Q: The target is the Mor transcription activator domain-containing protein from Ruegeria sp. ANG-R: MVWKGDMADVADICGEDVALQLCERLPGIVVNVPKVVIETGYITKLDVDIAERLVAGFGGDRVYVPSQRPTFRETFAAIECLVDKGLTVPQIALRLGYTESWVRRCRKKAGAPQIPNKPDPRQLPLF

The starting nanobody, numbered sequentially, is: EVQLVESGGGLVEAGGSLRLSCVASGLTISKYAMAWFRQVPGQEREFVSHITRRSGRAYYADSVKGRFTISRDNAKNAMYLQMNELKPDDTAVYYCAADRLSSYDYDDDEPYDFWGQGTQVTVSS

A: Every structure and binding outcome here is computed rather than measured.

Q: The binder's Asp107, in CDR3, grazes target Tyr64 and Arg69. Does Asp107→Thr make it stick better?

A: Yes, predicted binding improves, and this mutant becomes the parent. The binder shifts position and Thr107 makes no lasting target contact, so the contacts don't explain the gain.

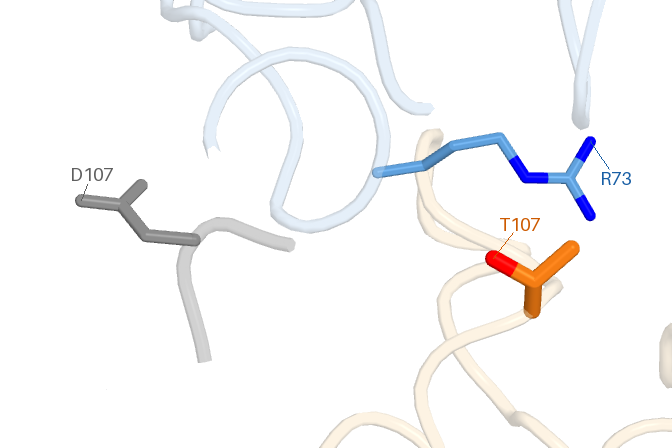
Asp107→Thr near target Arg73, with the old binder overlaid on the new pose (old side chain gray, new orange, target residues blue). These views use one predicted model apiece and draw its polar contacts as dashes; some don't hold up in repeat predictions, and the text doesn't count them.

Q: Ser55, in CDR2, hydrogen-bonds to target Asp9 and Asp12. Statement: Ser55→Asn would impair recognition. True?

A: True, predicted recognition suffers, and Ser55 stays. No reliable binding arrangement emerges. Serine's short hydroxyl side chain probably fits these helix carboxylates better than a longer amide.

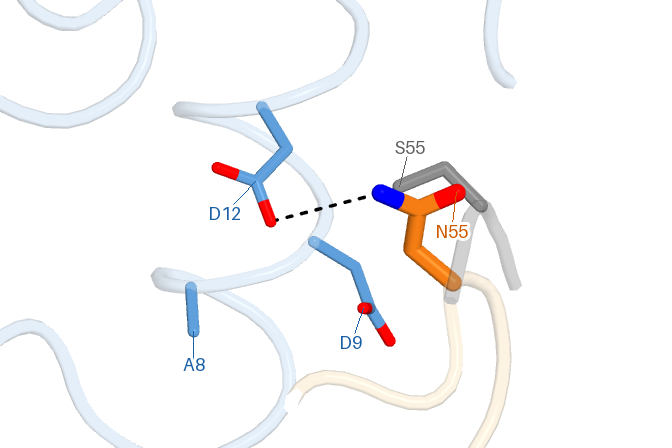
Ser55→Asn with target Ala8, Asp9 and Asp12.

Q: In CDR3, Leu101 brushes target Asp6, Arg62 and Tyr64, while Ser102 hydrogen-bonds to Asp6. Is Leu101→Ser with Ser102→Gly deleterious?

A: No, the pair is predicted to be advantageous, and both carry forward. Ser101 only skims Asp6 and Tyr64, while Gly102 bonds to Asp6 backbone to backbone. Smaller residues may let the loop settle closer, though neither mutation can be credited alone.

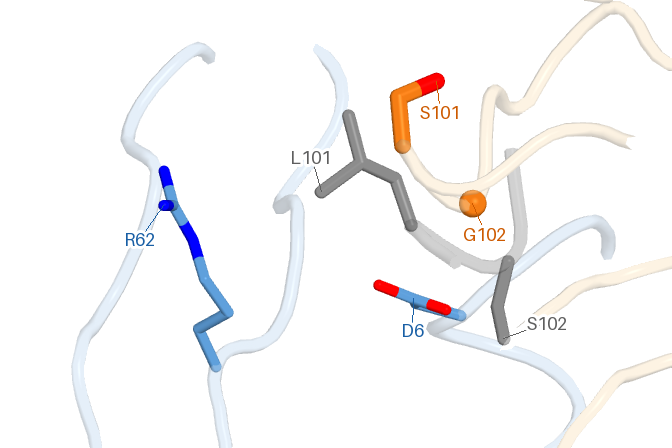
Leu101→Ser and Ser102→Gly with target Asp6 and Arg62.

Q: Ser55 bonds to target Asp9 and Asp12. CDR3's Tyr104 bonds to the backbone of target Val2 and lies against Lys4, Pro66 and Arg69. Does Ser55→Ala with Tyr104→Phe make a weaker binder?

A: Yes, far weaker in the predictions, so both are dropped. Ala55 keeps the backbone bond to Asp9 but loses the side-chain bonds, and Phe104 only grazes target Lys4 and Gly5. The binder moves, and its Arg57 leaves target Ala8. Each mutation removes a bonding hydroxyl, so either could be responsible.

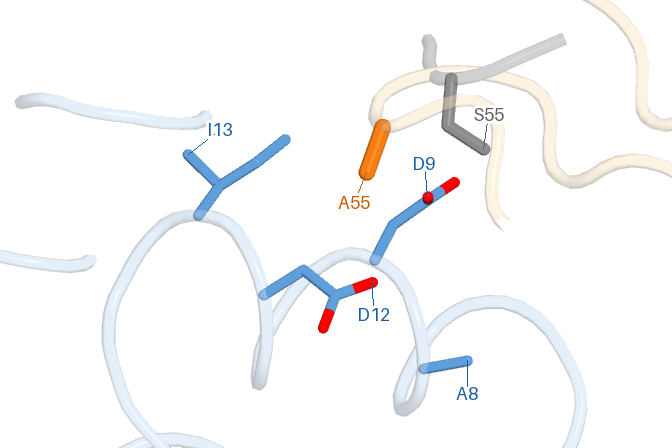
Ser55→Ala with target Ala8, Asp9, Asp12 and Ile13.

Q: In CDR2, Arg54 forms a salt bridge with target Asp61, bonds to Asp9 and Gly57, and rests on Ile13 and Phe58. Arg57 pairs with target Asp12 and touches Ala8. Does Arg54→Tyr with Arg57→Ile improve binding?

A: No, predicted binding is much worse, and the parent stands. The mutant finds no dependable placement. Removing two positive charges from an acidic surface is the likely cause, although their shares can't be separated.

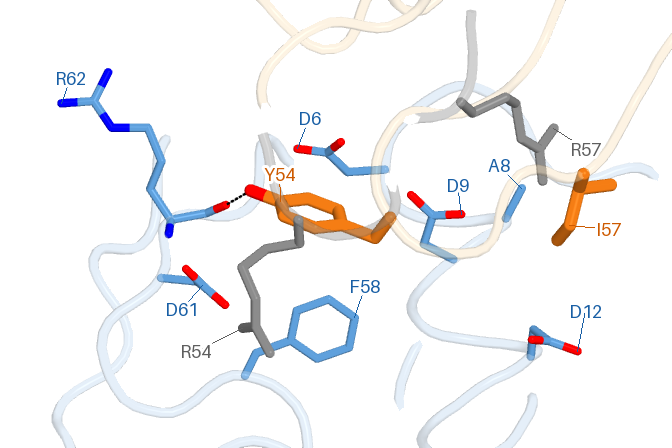
Arg54→Tyr and Arg57→Ile with target Asp9, Asp12, Phe58 and Asp61.

Q: Tyr106, in CDR3, rests against target Lys4. Statement: Tyr106→Ile would impair recognition. True?

A: Not true; recognition is expected to improve, making this the parent. Ile106 still touches Lys4, the binder's Tyr59 now joins it there, and its Arg100 gains a backbone hydrogen bond with target Arg62. A smaller hydrophobic side chain may give neighbouring residues room to engage.

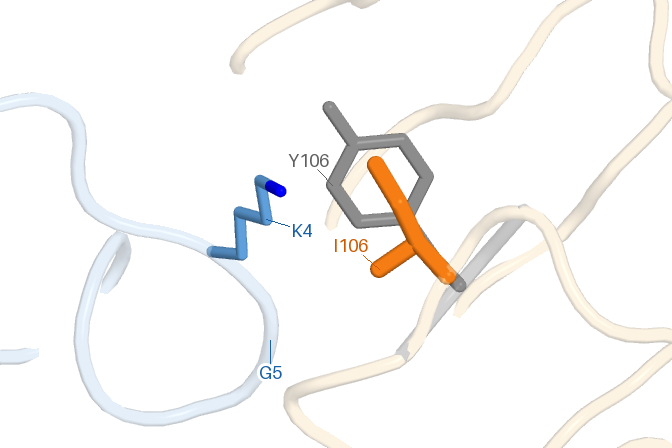
Tyr106→Ile with target Lys4 and Gly5, the old binder overlaid on the new pose.

Q: Tyr104 bonds to the backbone of target Val2 and contacts Trp3, Lys4 and Pro66. Is Tyr104→Asn deleterious?

A: No, it is advantageous in the predictions and is kept. Asn104 retains only the Lys4 and Pro66 contacts. Fewer contacts don't explain a gain, but a compact polar residue may suit these target loops better than a ring.

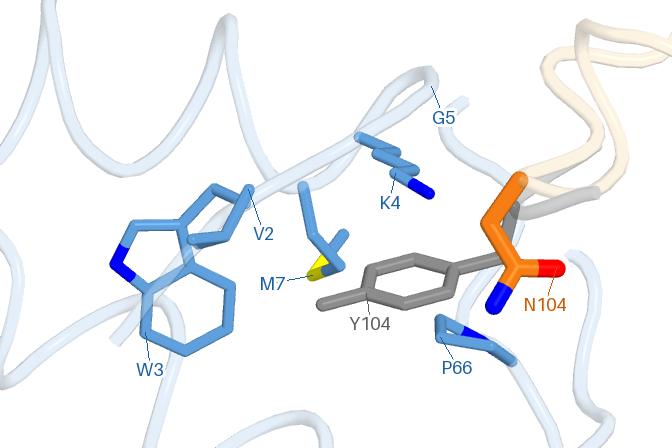
Tyr104→Asn with target Val2, Trp3, Lys4 and Pro66.

Q: CDR2's Arg53 forms salt bridges with target Asp6 and Asp61 and bonds to Asp9 and the Arg62 backbone. CDR3's Arg100 bonds to target Arg62 despite their like charges. Does Arg53→Thr with Arg100→Met weaken the binder?

A: Yes, predicted binding is far weaker, and neither is retained. No convincing complex forms. Threonine cannot replace two salt bridges, which makes it the likelier cause, though Met100 may contribute.

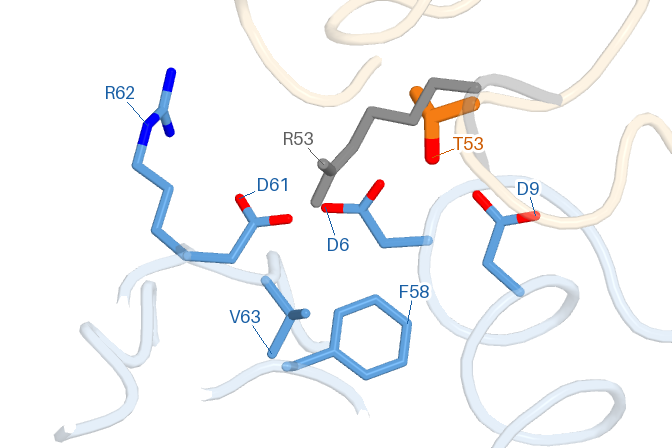
Arg53→Thr overlaid on the parent's pose, with target Asp6, Asp9, Asp61 and Arg62.

Q: Arg53 links target Asp6 and Asp61. Does Arg53→Asn, on its own, make the binder stick better?

A: No, computed binding is much worse, so Arg53 remains. This single mutation leaves no trustworthy placement. Asparagine can hydrogen-bond, but apparently lacks the reach and charge needed to hold both aspartates.

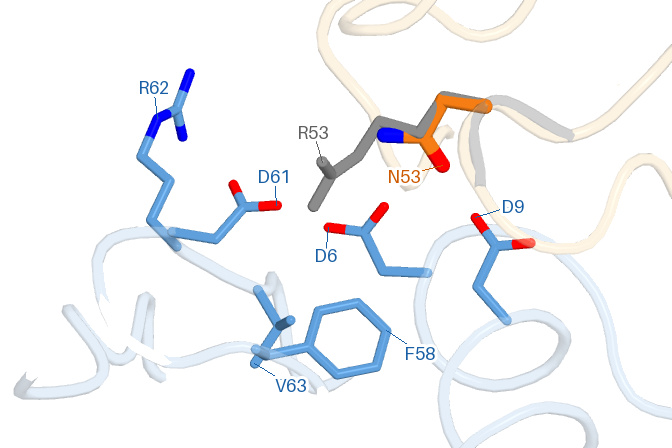
Arg53→Asn overlaid on the parent's pose, with target Asp6, Asp9, Asp61 and Arg62.

Q: In the current parent, Ser55 bonds to target Asp9 and Asp12 and also touches Ile13. Statement: Ser55→Asn would impair recognition here. True?

A: True, predicted recognition is impaired, and serine stays. Asn55 keeps the backbone bond to Asp9 and sits against Asp12 and Ile13, but both side-chain bonds vanish. Alanine loses them too, suggesting that the hydroxyl is what matters.

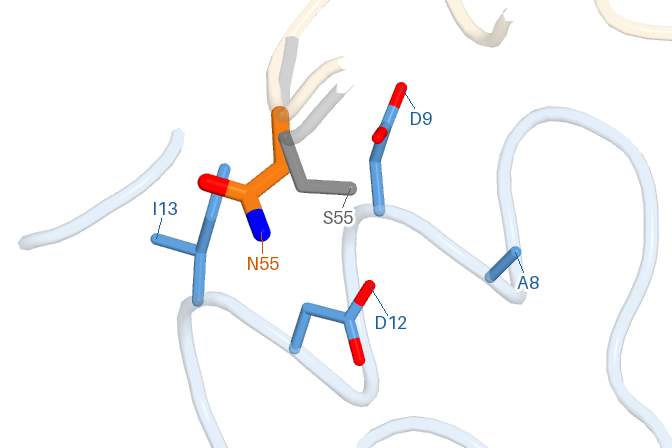
Ser55→Asn with target Ala8, Asp9, Asp12 and Ile13.

Q: Arg100 makes a backbone bond with target Arg62, bringing two positive charges close. Is Arg100→Tyr deleterious?

A: No, it is predicted to be neutral, and the parent is unchanged. Tyr100 preserves the bond, which needs no particular side chain, and leans on Arg62. The binder's Arg53 now lies near that target charge, perhaps offsetting any relief from repulsion.

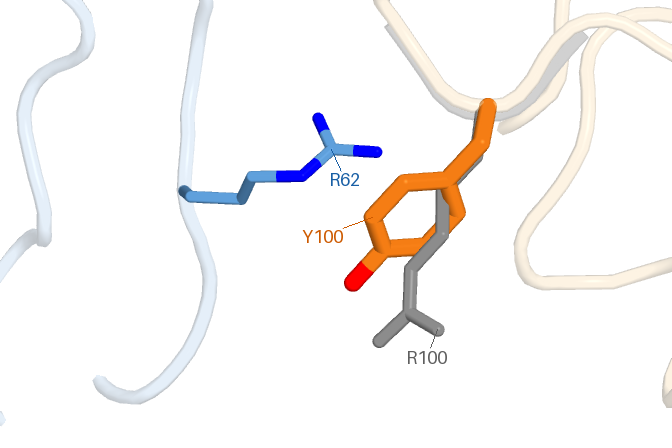
Arg100→Tyr with target Arg62.

Q: Ile29, in CDR1, has no persistent target contact, while Arg100 bonds to target Arg62. Does Ile29→Phe with Arg100→Tyr make a weaker binder?

A: Not weaker, just about equivalent in the predictions; neither is adopted. Tyr100 again bonds to and leans on Arg62. Phe29 makes no steady contact either, which probably explains why it adds nothing.

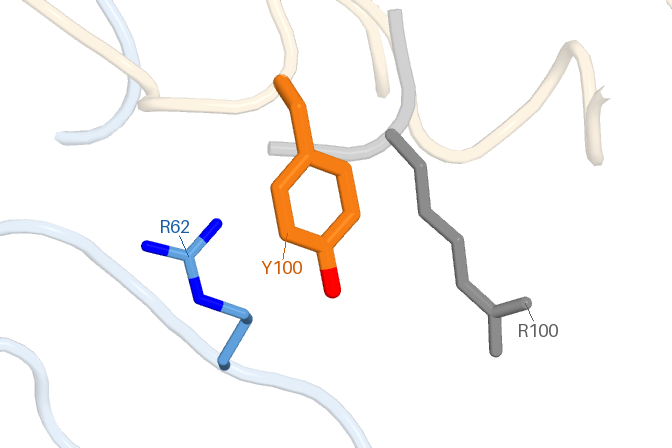
Arg100→Tyr with target Arg62.

Q: Asn104 sits against target Lys4 and Pro66. Does Asn104→Phe make the binder stick better?

A: No, modelled binding gets worse, and Asn104 is retained. Phe104 touches the same residues, so the contacts offer no explanation. Both tyrosine and phenylalanine trail asparagine, suggesting that aromatic bulk is unwelcome here.

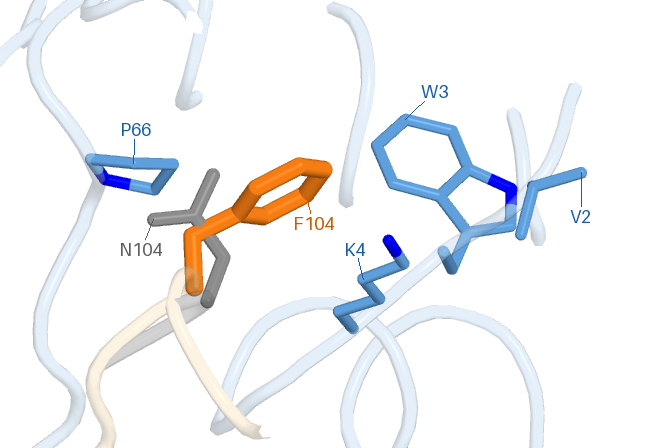
Asn104→Phe with target Lys4 and Pro66, the old binder overlaid on the new pose.

Q: Arg53 pairs with target Asp6 and Asp61, while Ser101 skims Asp6 and Tyr64. Statement: Arg53→Phe with Ser101→His would impair recognition. True?

A: True, and severely so in the predictions; both are discarded. No credible arrangement appears. His101's effect is unresolved, but every replacement of Arg53 tried removes its charge and fares badly, pointing to the lost salt bridges.

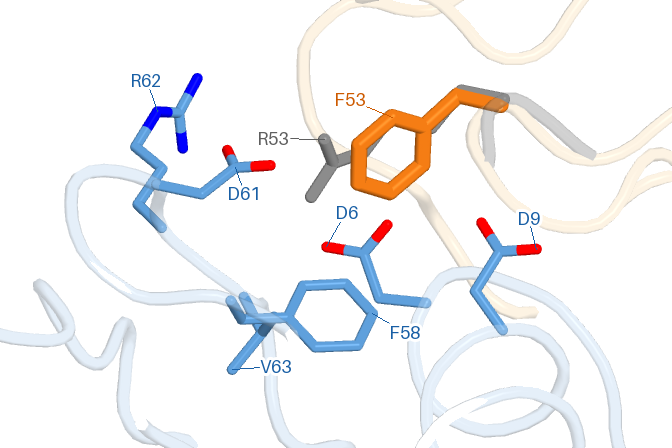
Arg53→Phe overlaid on the parent's pose, with target Asp6, Asp9, Asp61 and Arg62.

Q: Arg54 pairs with target Asp61 and rests on Ile13 and Phe58, while Asn104 touches Lys4 and Pro66. Is Arg54→Tyr with Asn104→Arg deleterious?

A: Yes, predicted to be highly deleterious, so the parent stands. The mutant has no reliable placement. Tyr54 cannot form the salt bridge, and Arg104 might repel target Lys4. Both mutants containing Tyr54 fare badly, which implicates it without isolating it.

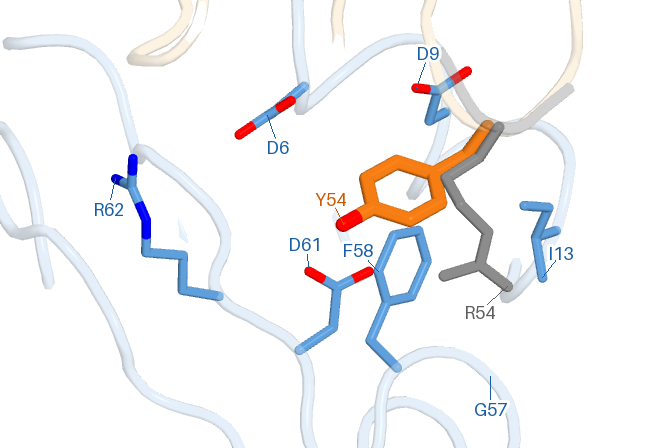
Arg54→Tyr overlaid on the parent's pose, with target Asp9, Ile13, Phe58 and Asp61.

Q: Which design comes out best?

A: The one carrying Leu101→Ser, Ser102→Gly, Tyr104→Asn, Tyr106→Ile and Asp107→Thr, all in CDR3. It is predicted to bind far better than the start, with a confidently modelled interface: EVQLVESGGGLVEAGGSLRLSCVASGLTISKYAMAWFRQVPGQEREFVSHITRRSGRAYYADSVKGRFTISRDNAKNAMYLQMNELKPDDTAVYYCAADRSGSNDITDDEPYDFWGQGTQVTVSS

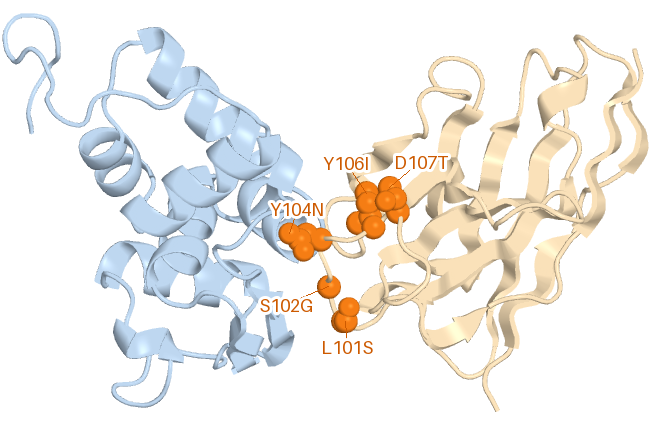
The final complex, with the target pale blue, the binder pale orange and side chains that differ from the start as orange spheres.

Q: What does this target want from a binder?

A: The predictions favor a positively charged, hydrogen-bonding CDR2 against the target's acidic patch. Arg53 spans target Asp6 and Asp61, Arg54 pairs with Asp61 while covering Ile13 and Phe58, and Arg57 meets Asp12. The hydroxyls of Thr52 and Ser55 bond to target Asp9, with Ser55 also reaching Asp12. The evidence from single mutations is for Arg53 and Ser55.

In CDR3 they favor smaller side chains: Ser101 and Gly102 beside target Asp6, polar Asn104 against Lys4 and Pro66, and hydrophobic Ile106 on Lys4 alongside the binder's Tyr59. Position 100 bonds through its backbone and accepts arginine or tyrosine. They argue against neutralizing the CDR2 arginines, removing Ser55's hydroxyl, or restoring aromatic rings at 104 and 106.